# Reshaping a minibinder for RimM

A phenylalanine in a glycine-rich loop is the landmark of this site on RimM, a ribosome maturation factor from Alphaproteobacteria. Every structure and binding effect described here is computed, not measured.

Target sequence: MAVKNERVCVGQIGAPHGVRGLVMVRSFTEIPEDIAAYGALTTEDGTELSLELKGAKKSGLIAAIAGIGSREAADLLKGAKLYVERSRLPETEEGEYYHTDLIGIEARDSEGRALGRVVAVHDFGAGDLIEIDPGTGKTVLIPFTKESVPLVDIAGAHMIIEPAPDDFPDAPVETP

Starting binder: EAIRLKIRRRDNEQFFLLFFAVMKILNDEDLTDEEKIELLRDKGIRNAEEVLERFKESRYDRRIMDRLYRRAQRYLRRRQ

Modelled complex:
């Protein structure tokens, strides 16, 4: 079962900043300050946190956390990853997809036959590759291009692949 | 700096042109790691050090990467 977590990691709490509970925050968003604009964030275990940005340094953002007023309390949060519900992310433009929406969907050929499931998205700097697990123990890397992936149907939880001749040497069935 | 949360489908020409160039740099045995990183950055690869590290660690099936490289080569030859 491809469990799509309804939450997306958008940042990580770093070292305490000062003695009154401020923390450094590493933002993973395209515009770093947006991490404070999504409303309540949650940690991996589901604890809700609210950030108020106080400034920025070369190493990241400086933020206050509601209810955290000491360096000792801030230190307990070091390393915590911060999540937002997927529904809080902006709508994508045509031809854009969030990673979390692609992971776990079924890949099919142009005739509708199952090729496997998306397990990862990679960026080698040249453009994006999707990694398909056909269920045989070896994964396949497919260029994320209009010609190699002519259809992405997020609502129907599948995509259509136009593989190169030796991408899938056996017609794989199933994914986990 | 910011990690991309989104990806976009590109066309084959954009993908294969850059992929071919990147792989030529990565496979060049006459270049040092620093030279490879500098050349990758000149091509606009902002995560050049990570790209080189992943290539050296063989984290991906090299036969698949070789097939993609040869596919890029064939694609670009037809377009000349």
């Amino acid at each position: 079962m491809a469990v799509k977590n309804e939450r997306v990691c958008v940042g990580q709490i770093g070292a305490p900043h000062g003695v009154r509970g401020l923390v450094m925050v590493r933002s993973f968003t395209e515009i770093p300050e947006d991490i404070a604009a999504y409303g309540a964030l949650t940690t991996e275990d589901g604890t809700e946190l609210s950030l108020e940005l106080k400034g920025a340094k070369k190493s990241g953002l400086i933020a206050a956390i509601a209810g955290i007023g000491s360096r000792e309390a801030a230190d307990l949060l070091k390393g915590a990853k911060l999540y937002v519900e997927r529904s809080r992310l902006p709508e994508t433009e045509e031809g854009e997809y969030y990673h979390t929406d692609l992971i776990g969907i079924e890949a099919r050929d142009s005739e509708g036959r199952a090729l496997g499931r998306v397990v990862a998205v990679h960026d080698f700097g040249a453009g994006d590759l999707i990694e398909i697990d056909p269920g045989t123990g070896k994964t396949v890397l497919i260029p994320f291009t209009k010609e190699s992936v002519p259809l992405v149907d997020i609502a129907g939880a599948h995509m259509i692949i136009e593989p190169a001749p030796d991408d899938f040497p056996d017609a794989p069935v199933e994914t986990p | 700096e910011a990690i991309r949360l989104k990806i976009r489908r590109r066309d084959n020409e954009q993908f294969f042109l850059l992929f071919f160039a990147v792989m030529k740099i990565l496979n060049d045995e006459d270049l040092t790691d620093e030279e490879k990183i500098e050349l990758l950055r000149d091509k606009g690869i902002r995560n050049a050090e990570e790209v080189l590290e992943r290539f050296k660690e063989s984290r991906y099936d090299r036969r698949i990467m070789d097939r993609l490289y040869r596919r890029a080569q064939r694609y670009l030859r037809r377009r000349q």

The binder's first and fourth helices flank that loop, which holds the target's Phe124, while its N-terminal strand pairs with target residues Gly95 to His99. All substitutions are in the 80-residue binder, and any residue numbered above 80 belongs to the target.

## Phe15Met, Phe16Gly and Ile45Ser

With Phe15Met, Phe16Gly and Ile45Ser, the binder is predicted to bind much less tightly. Originally, Phe15 in helix 1 covers the target's Gly127, Leu129, Pro143 and Thr145, Phe16 rests on Pro143, and the loop residue Ile45 meets Gly125. The variant has no reliable docked arrangement. Lost hydrophobic surface and a helix-weakening glycine are plausible causes, but their effects cannot be separated.

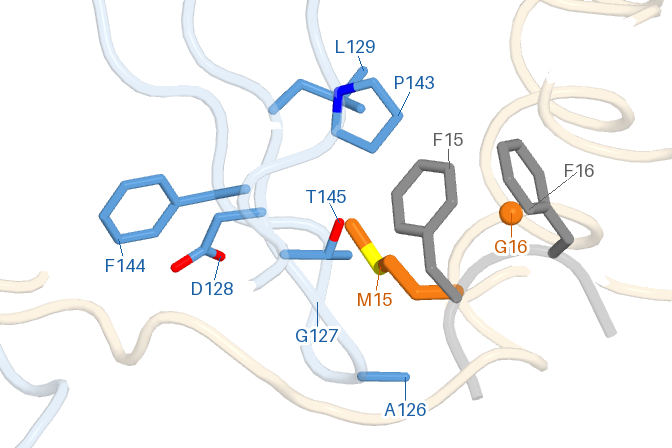
Phe15Met and Phe16Gly near the target's Gly127, Pro143 and Thr145, with old side chains gray, new ones orange and target residues blue. Dashes in these pictures mark polar contacts in a single prediction; only those that persist from model to model count as bonds in the text.

## Arg10Val, Ile64Leu and Arg71Lys

The Arg10Val, Ile64Leu and Arg71Lys variant is expected to bind about as tightly as the starting design, which is retained. Loop position 10 loses its packing on Gly127 but keeps its backbone hydrogen bonds to Phe144 and Lys146, which need no particular side chain. In helix 4, Leu64 covers Leu141 as isoleucine did, while Lys71 gives up a hydrogen bond to Ser148.

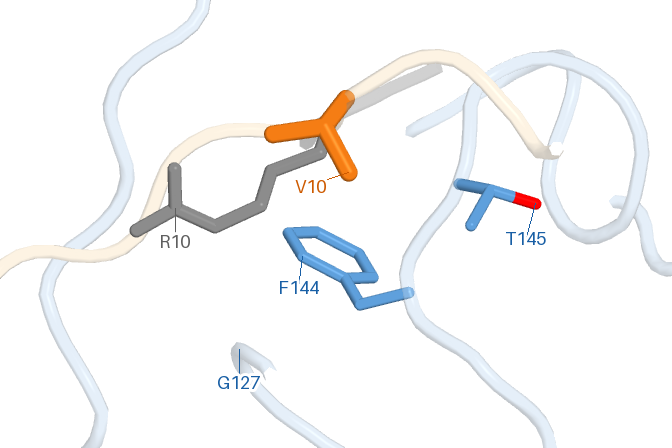
Arg10Val beside the target's Gly127, Phe144 and Thr145.

## Phe15Glu and Val22Asn

Phe15Glu with Val22Asn gives a worse predicted binder and is dropped. Glu15 holds none of the phenylalanine's contacts, the binder shifts, and its Asn12 loses hydrogen bonds to Thr145 and Glu147. Position 22, also in helix 1, only grazes Ala126 either way. The likelier cause is therefore a charge placed on a largely nonpolar patch.

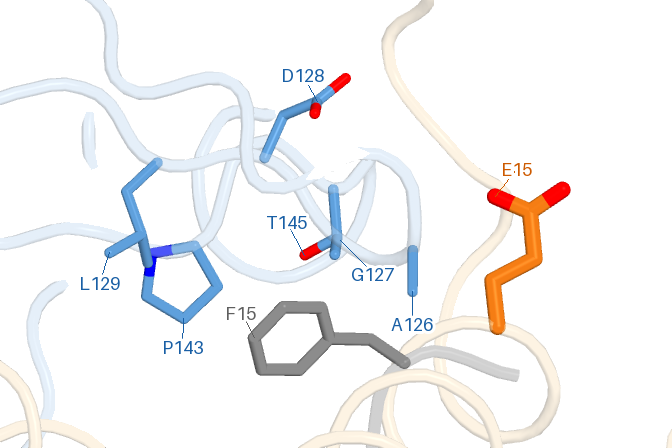
Phe15Glu facing the target's Gly127, Leu129, Pro143 and Thr145.

## Lys6Asn and Ile7Ala

Relative to the starting design, Lys6Asn with Ile7Ala is predicted to bind about the same and is not kept. On the strand, Asn6 replaces a salt bridge to Glu96 with a hydrogen bond. Ala7 no longer reaches His99, Leu102 or Val121, but still touches Asp128 and Phe144 and bonds to the Tyr97 backbone. Backbone pairing may matter more here than filling the pocket.

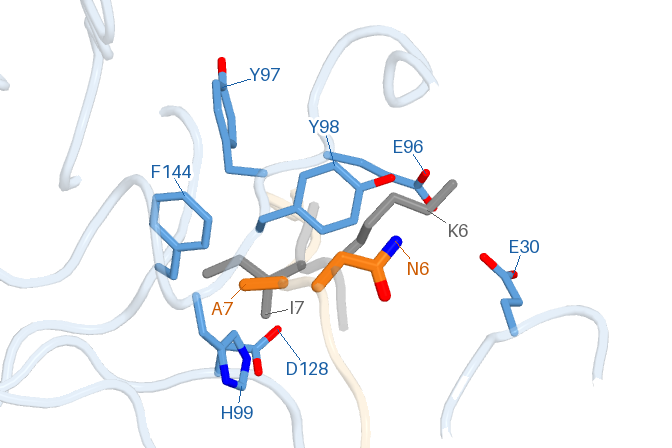
Lys6Asn and Ile7Ala near the target's Glu96, Tyr97 and Phe144.

## Phe15Tyr and Tyr60Arg

Phe15Tyr with Tyr60Arg is favorable for predicted binding, and the variant becomes the best design so far. Tyr15 keeps a ring against Gly127, Pro143 and Thr145, and its hydroxyl adds hydrogen bonds to the backbone of Gly127 and Asp128. In helix 4, Arg60 trades the tyrosine's contacts with His122 and Phe124 for a salt bridge to Glu131. Either new polar interaction could explain the gain.

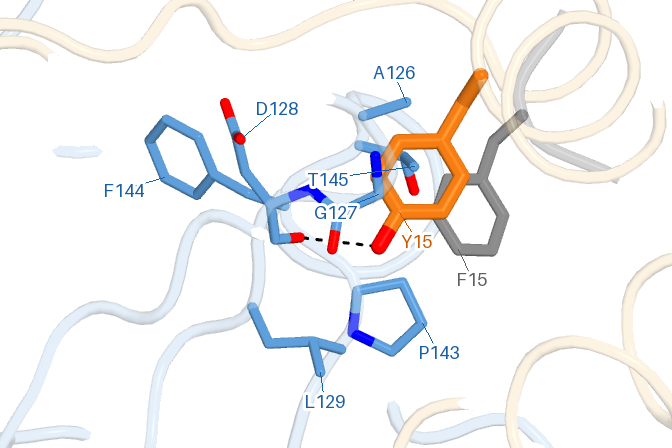
Phe15Tyr among the target's Gly127, Asp128, Pro143 and Thr145.

## Arg8Leu and Arg78Asp

With Arg8Leu and Arg78Asp, modelled binding is essentially unchanged, and neither is adopted. Leu8, in the loop after the strand, lies against Gly95 and Glu96 in place of salt bridges to Glu93 and Glu96. Position 78, at the end of helix 4, loses only a glancing contact with Asp166. Salt bridges often contribute little when water competes for the charges, as it may here.

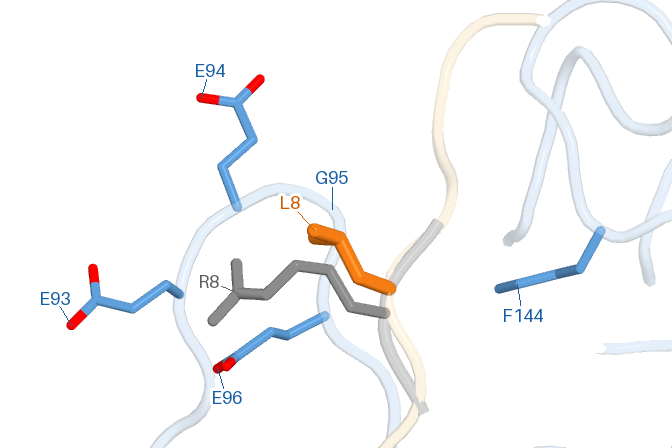
Arg8Leu beside the target's Glu93, Gly95 and Glu96.

## Arg60Thr and Arg71Glu

The Arg60Thr and Arg71Glu variant is computed to bind as tightly as the best design so far, which stays in place. Thr60 loses the salt bridge to Glu131, and Glu71 loses one that Arg71 now makes with Asp167. Both bridges seem dispensable, which suggests that Tyr15 supplied the earlier gain.

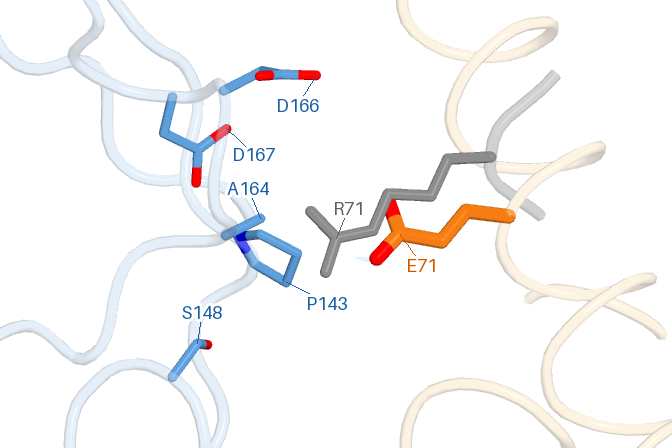
Arg71Glu near the target's Pro143, Asp166 and Asp167.

## Leu18Ala and Val51Ala

Leu18Ala with Val51Ala brings no real change in predicted binding and is set aside. Leu18 in helix 1 rests on Ala126, and Val51 in helix 3 on Phe124; the alanines hardly reach either. Other binder residues also contact this loop, which may cushion the loss.

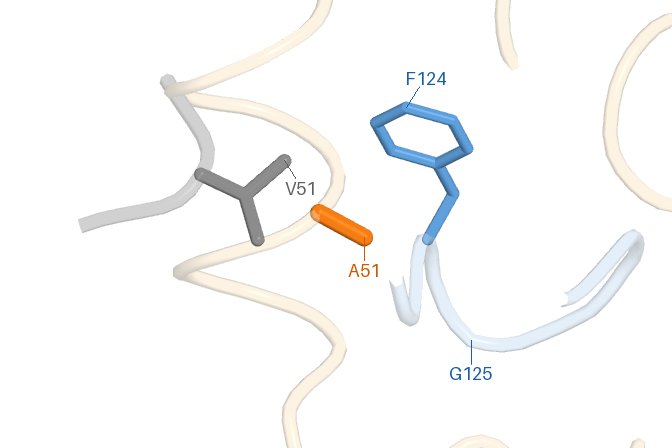
Val51Ala beside the target's Phe124 and Gly125.

## Arg8Met and Arg70Trp

Relative to the best design so far, Arg8Met with Arg70Trp is expected to bind the same and is not carried forward. Like leucine, Met8 exchanges the salt bridges for packing on Gly95 and Glu96. Position 70 in helix 4 makes no lasting target contact as either residue, so the large ring has nothing to cover.

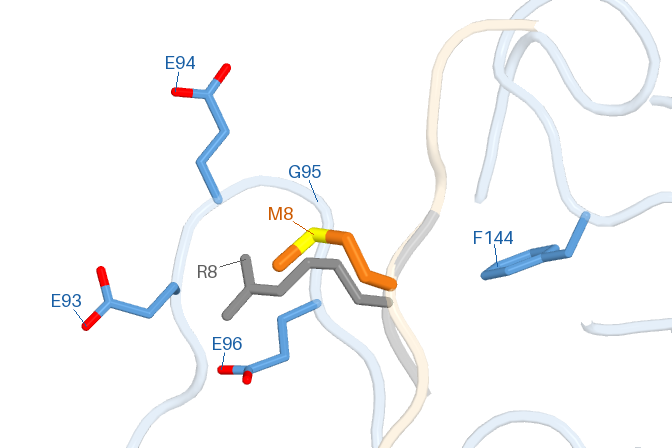
Arg8Met beside the target's Glu93, Gly95 and Glu96.

## Tyr15Ile, Arg60His and Met65Val

Together, Tyr15Ile, Arg60His and Met65Val are strongly unfavorable for predicted binding and are rejected. Ile15 touches only Thr145, losing the tyrosine's hydrogen bonds and most of its packing. His60 forfeits the Glu131 bridge, while Val65 in helix 4 still meets Phe124. Because that bridge was expendable before, the main suspect is position 15, where a short, branched side chain cannot span the patch.

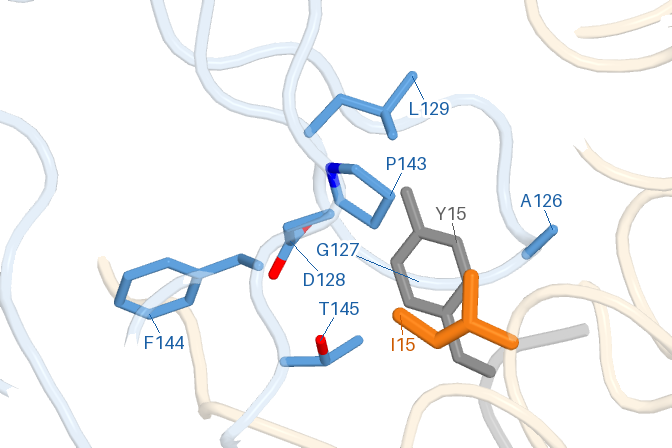
Tyr15Ile facing the target's Gly127, Asp128, Pro143 and Thr145.

## Leu5Val and Arg9Tyr

With Leu5Val and Arg9Tyr, the binder is predicted to bind more tightly, making this the best design so far. The strand slides along the target by two residues. Val5 leaves the leucine's place by Tyr98 and takes over the former role of Ile7, bonding to the Tyr97 backbone and packing against His99, Leu102, Val121, Asp128 and Phe144. The binder's Ile3 inherits the backbone bond to His99.

Tyr9 gives up the arginine's contacts with Gly95 and the stretch from Phe144 to Val152, and bonds to the Lys146 backbone instead. Valine favors strand geometry and may suit the new alignment, but neither substitution can be credited alone.

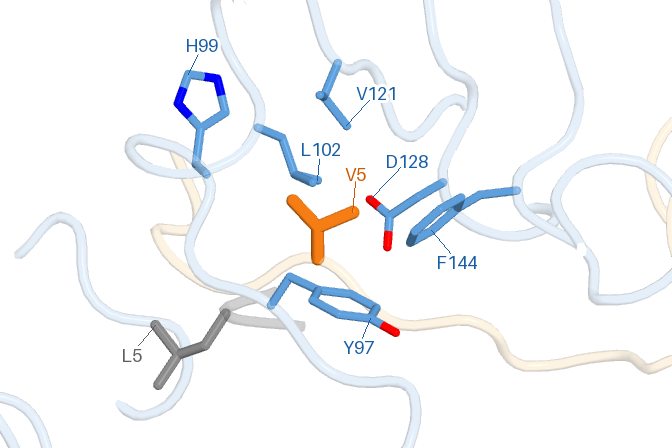
Leu5Val near the target's Tyr97, Leu102, Val121 and Phe144, with the old binder laid onto the new pose.

## Phe19Tyr and Arg60Tyr

The Phe19Tyr and Arg60Tyr variant is modelled as binding far less tightly than the best design so far and is discarded. Tyr19 in helix 1 still rests on Ala126, while Tyr60 loses the Glu131 bridge and only skims the target. The binder shifts, and its Ile3 loses hold of Tyr98 and His99. Since the starting design tolerated Tyr60, the added hydroxyl at position 19 may be responsible, though the local contacts do not show why.

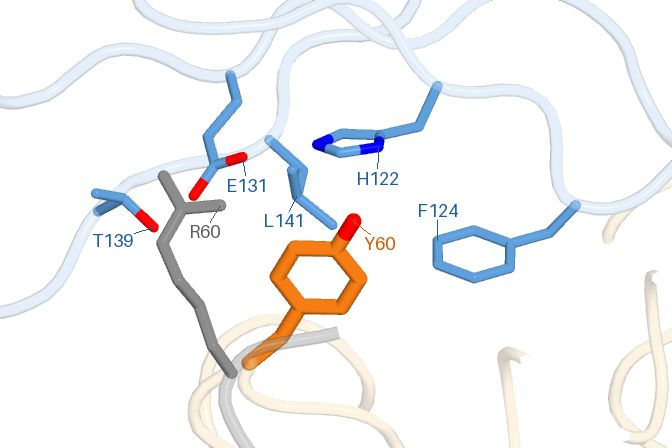
Arg60Tyr near the target's Phe124, Glu131 and Thr139, with the old binder laid onto the new pose.

## Arg10Asn, Arg46Tyr and Arg67Leu

Arg10Asn, Arg46Tyr and Arg67Leu yield a much worse predicted binder, which is not kept. Beforehand, Arg10 bonds through its backbone to Lys146 and Glu147, the loop residue Arg46 brushes the target's Glu30, and Arg67 in helix 4 lies on Leu141 and bonds to the Thr139 backbone. No dependable complex emerges afterward, so the cause is unresolved. Leucine cannot supply that side-chain hydrogen bond, and losing three positive charges may weaken attraction to an acidic site.

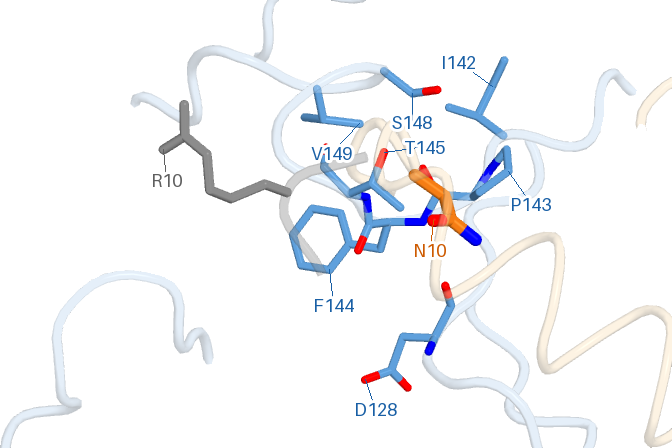
Arg10Asn near the target's Phe144 and Thr145, with the variant laid onto the earlier design's pose.

## Val22Ile, Ile64Leu and Arg71Lys

Relative to the best design so far, the Val22Ile, Ile64Leu and Arg71Lys variant is predicted to bind better, and it takes that place. Ile22 packs against Gly125 and Ala126, where valine only grazed Phe124. Leu64 adds His122 to its contacts with Phe124 and Leu141. Lys71 preserves the arginine's bonds to Asp167 and the Leu141 backbone.

Closer packing around the loop is the likely benefit. The last two substitutions appeared earlier without a gain, which hints at Ile22, although the design and pose then differed.

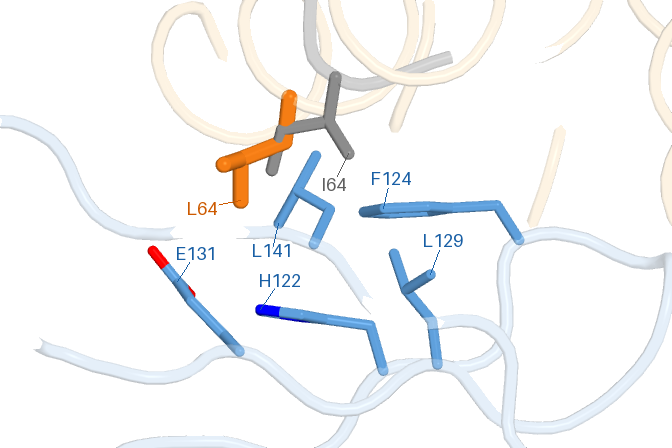
Ile64Leu among the target's His122, Phe124 and Leu141.

## Ile7Val and Asn47Asp

Ile7Val with Asn47Asp is neutral for predicted binding and is not adopted. Val7 keeps the backbone bond to Gly95 and the packing on Phe144 and Thr145, so the extra carbon seems unnecessary. The loop residue Asn47 donates a hydrogen bond to the Asp123 backbone, which aspartate cannot do, but the loss has little apparent cost.

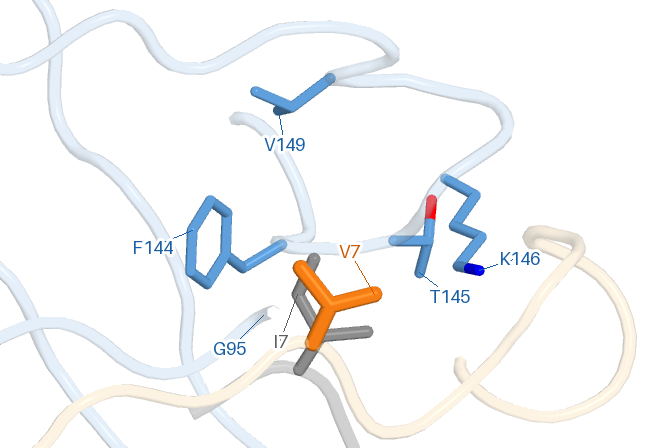
Ile7Val beside the target's Gly95, Phe144 and Thr145.

## Arg8Glu and Asp11Lys

With Arg8Glu and Asp11Lys, the binder is expected to bind just as tightly, and the best design so far stands. Arg8 only brushes Phe144 in this pose, whereas Glu8 makes backbone bonds to Phe144 and Lys146. Lys11 removes a like-charge pairing between the binder's loop and Glu147. Meanwhile, the binder's Val5 loses Leu102 and Val121, so gains and losses may cancel.

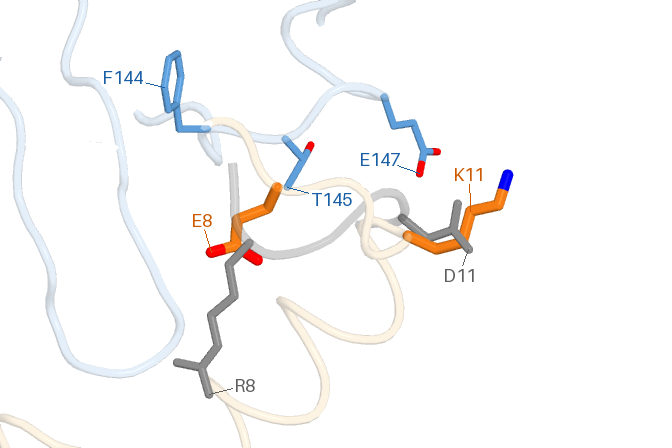
Arg8Glu and Asp11Lys near the target's Phe144, Thr145 and Glu147, with the old binder laid onto the new pose.

## The resulting design

The best design overall carries Leu5Val, Arg9Tyr, Phe15Tyr, Val22Ile, Tyr60Arg, Ile64Leu and Arg71Lys. It is predicted to bind far better than the starting design, with a confidently modelled interface.

Final binder: EAIRVKIRYRDNEQYFLLFFAIMKILNDEDLTDEEKIELLRDKGIRNAEEVLERFKESRRDRRLMDRLYRKAQRYLRRRQ

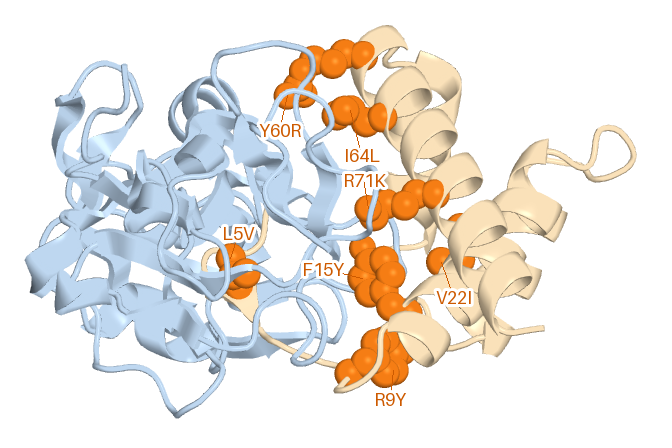
The final complex, with the target pale blue, the binder pale orange and side chains that differ from the start as orange spheres.

## What RimM wants from a binder

The predictions favor an aromatic residue at binder position 15, preferably tyrosine, whose ring covers the target's Pro143 and Thr145 while its hydroxyl reaches the Gly127 backbone. They also favor backbone pairing with Gly95 to His99, with branched hydrophobic residues at binder positions 3, 5 and 7. Around the Phe124 loop, the preferred arrangement is nonpolar: Phe19, Ile22, Leu64 and Met65 on the binder.

Salt bridges from binder positions 8, 60 and 71 appear optional, and positions 18 and 51 tolerate alanine. The predictions argue against removing the ring at position 15, since every variant that does so fares worse. They also advise caution with tyrosine at 19 and with replacing Arg10, Arg46 and Arg67 together, although each warning comes from substitutions made in combination.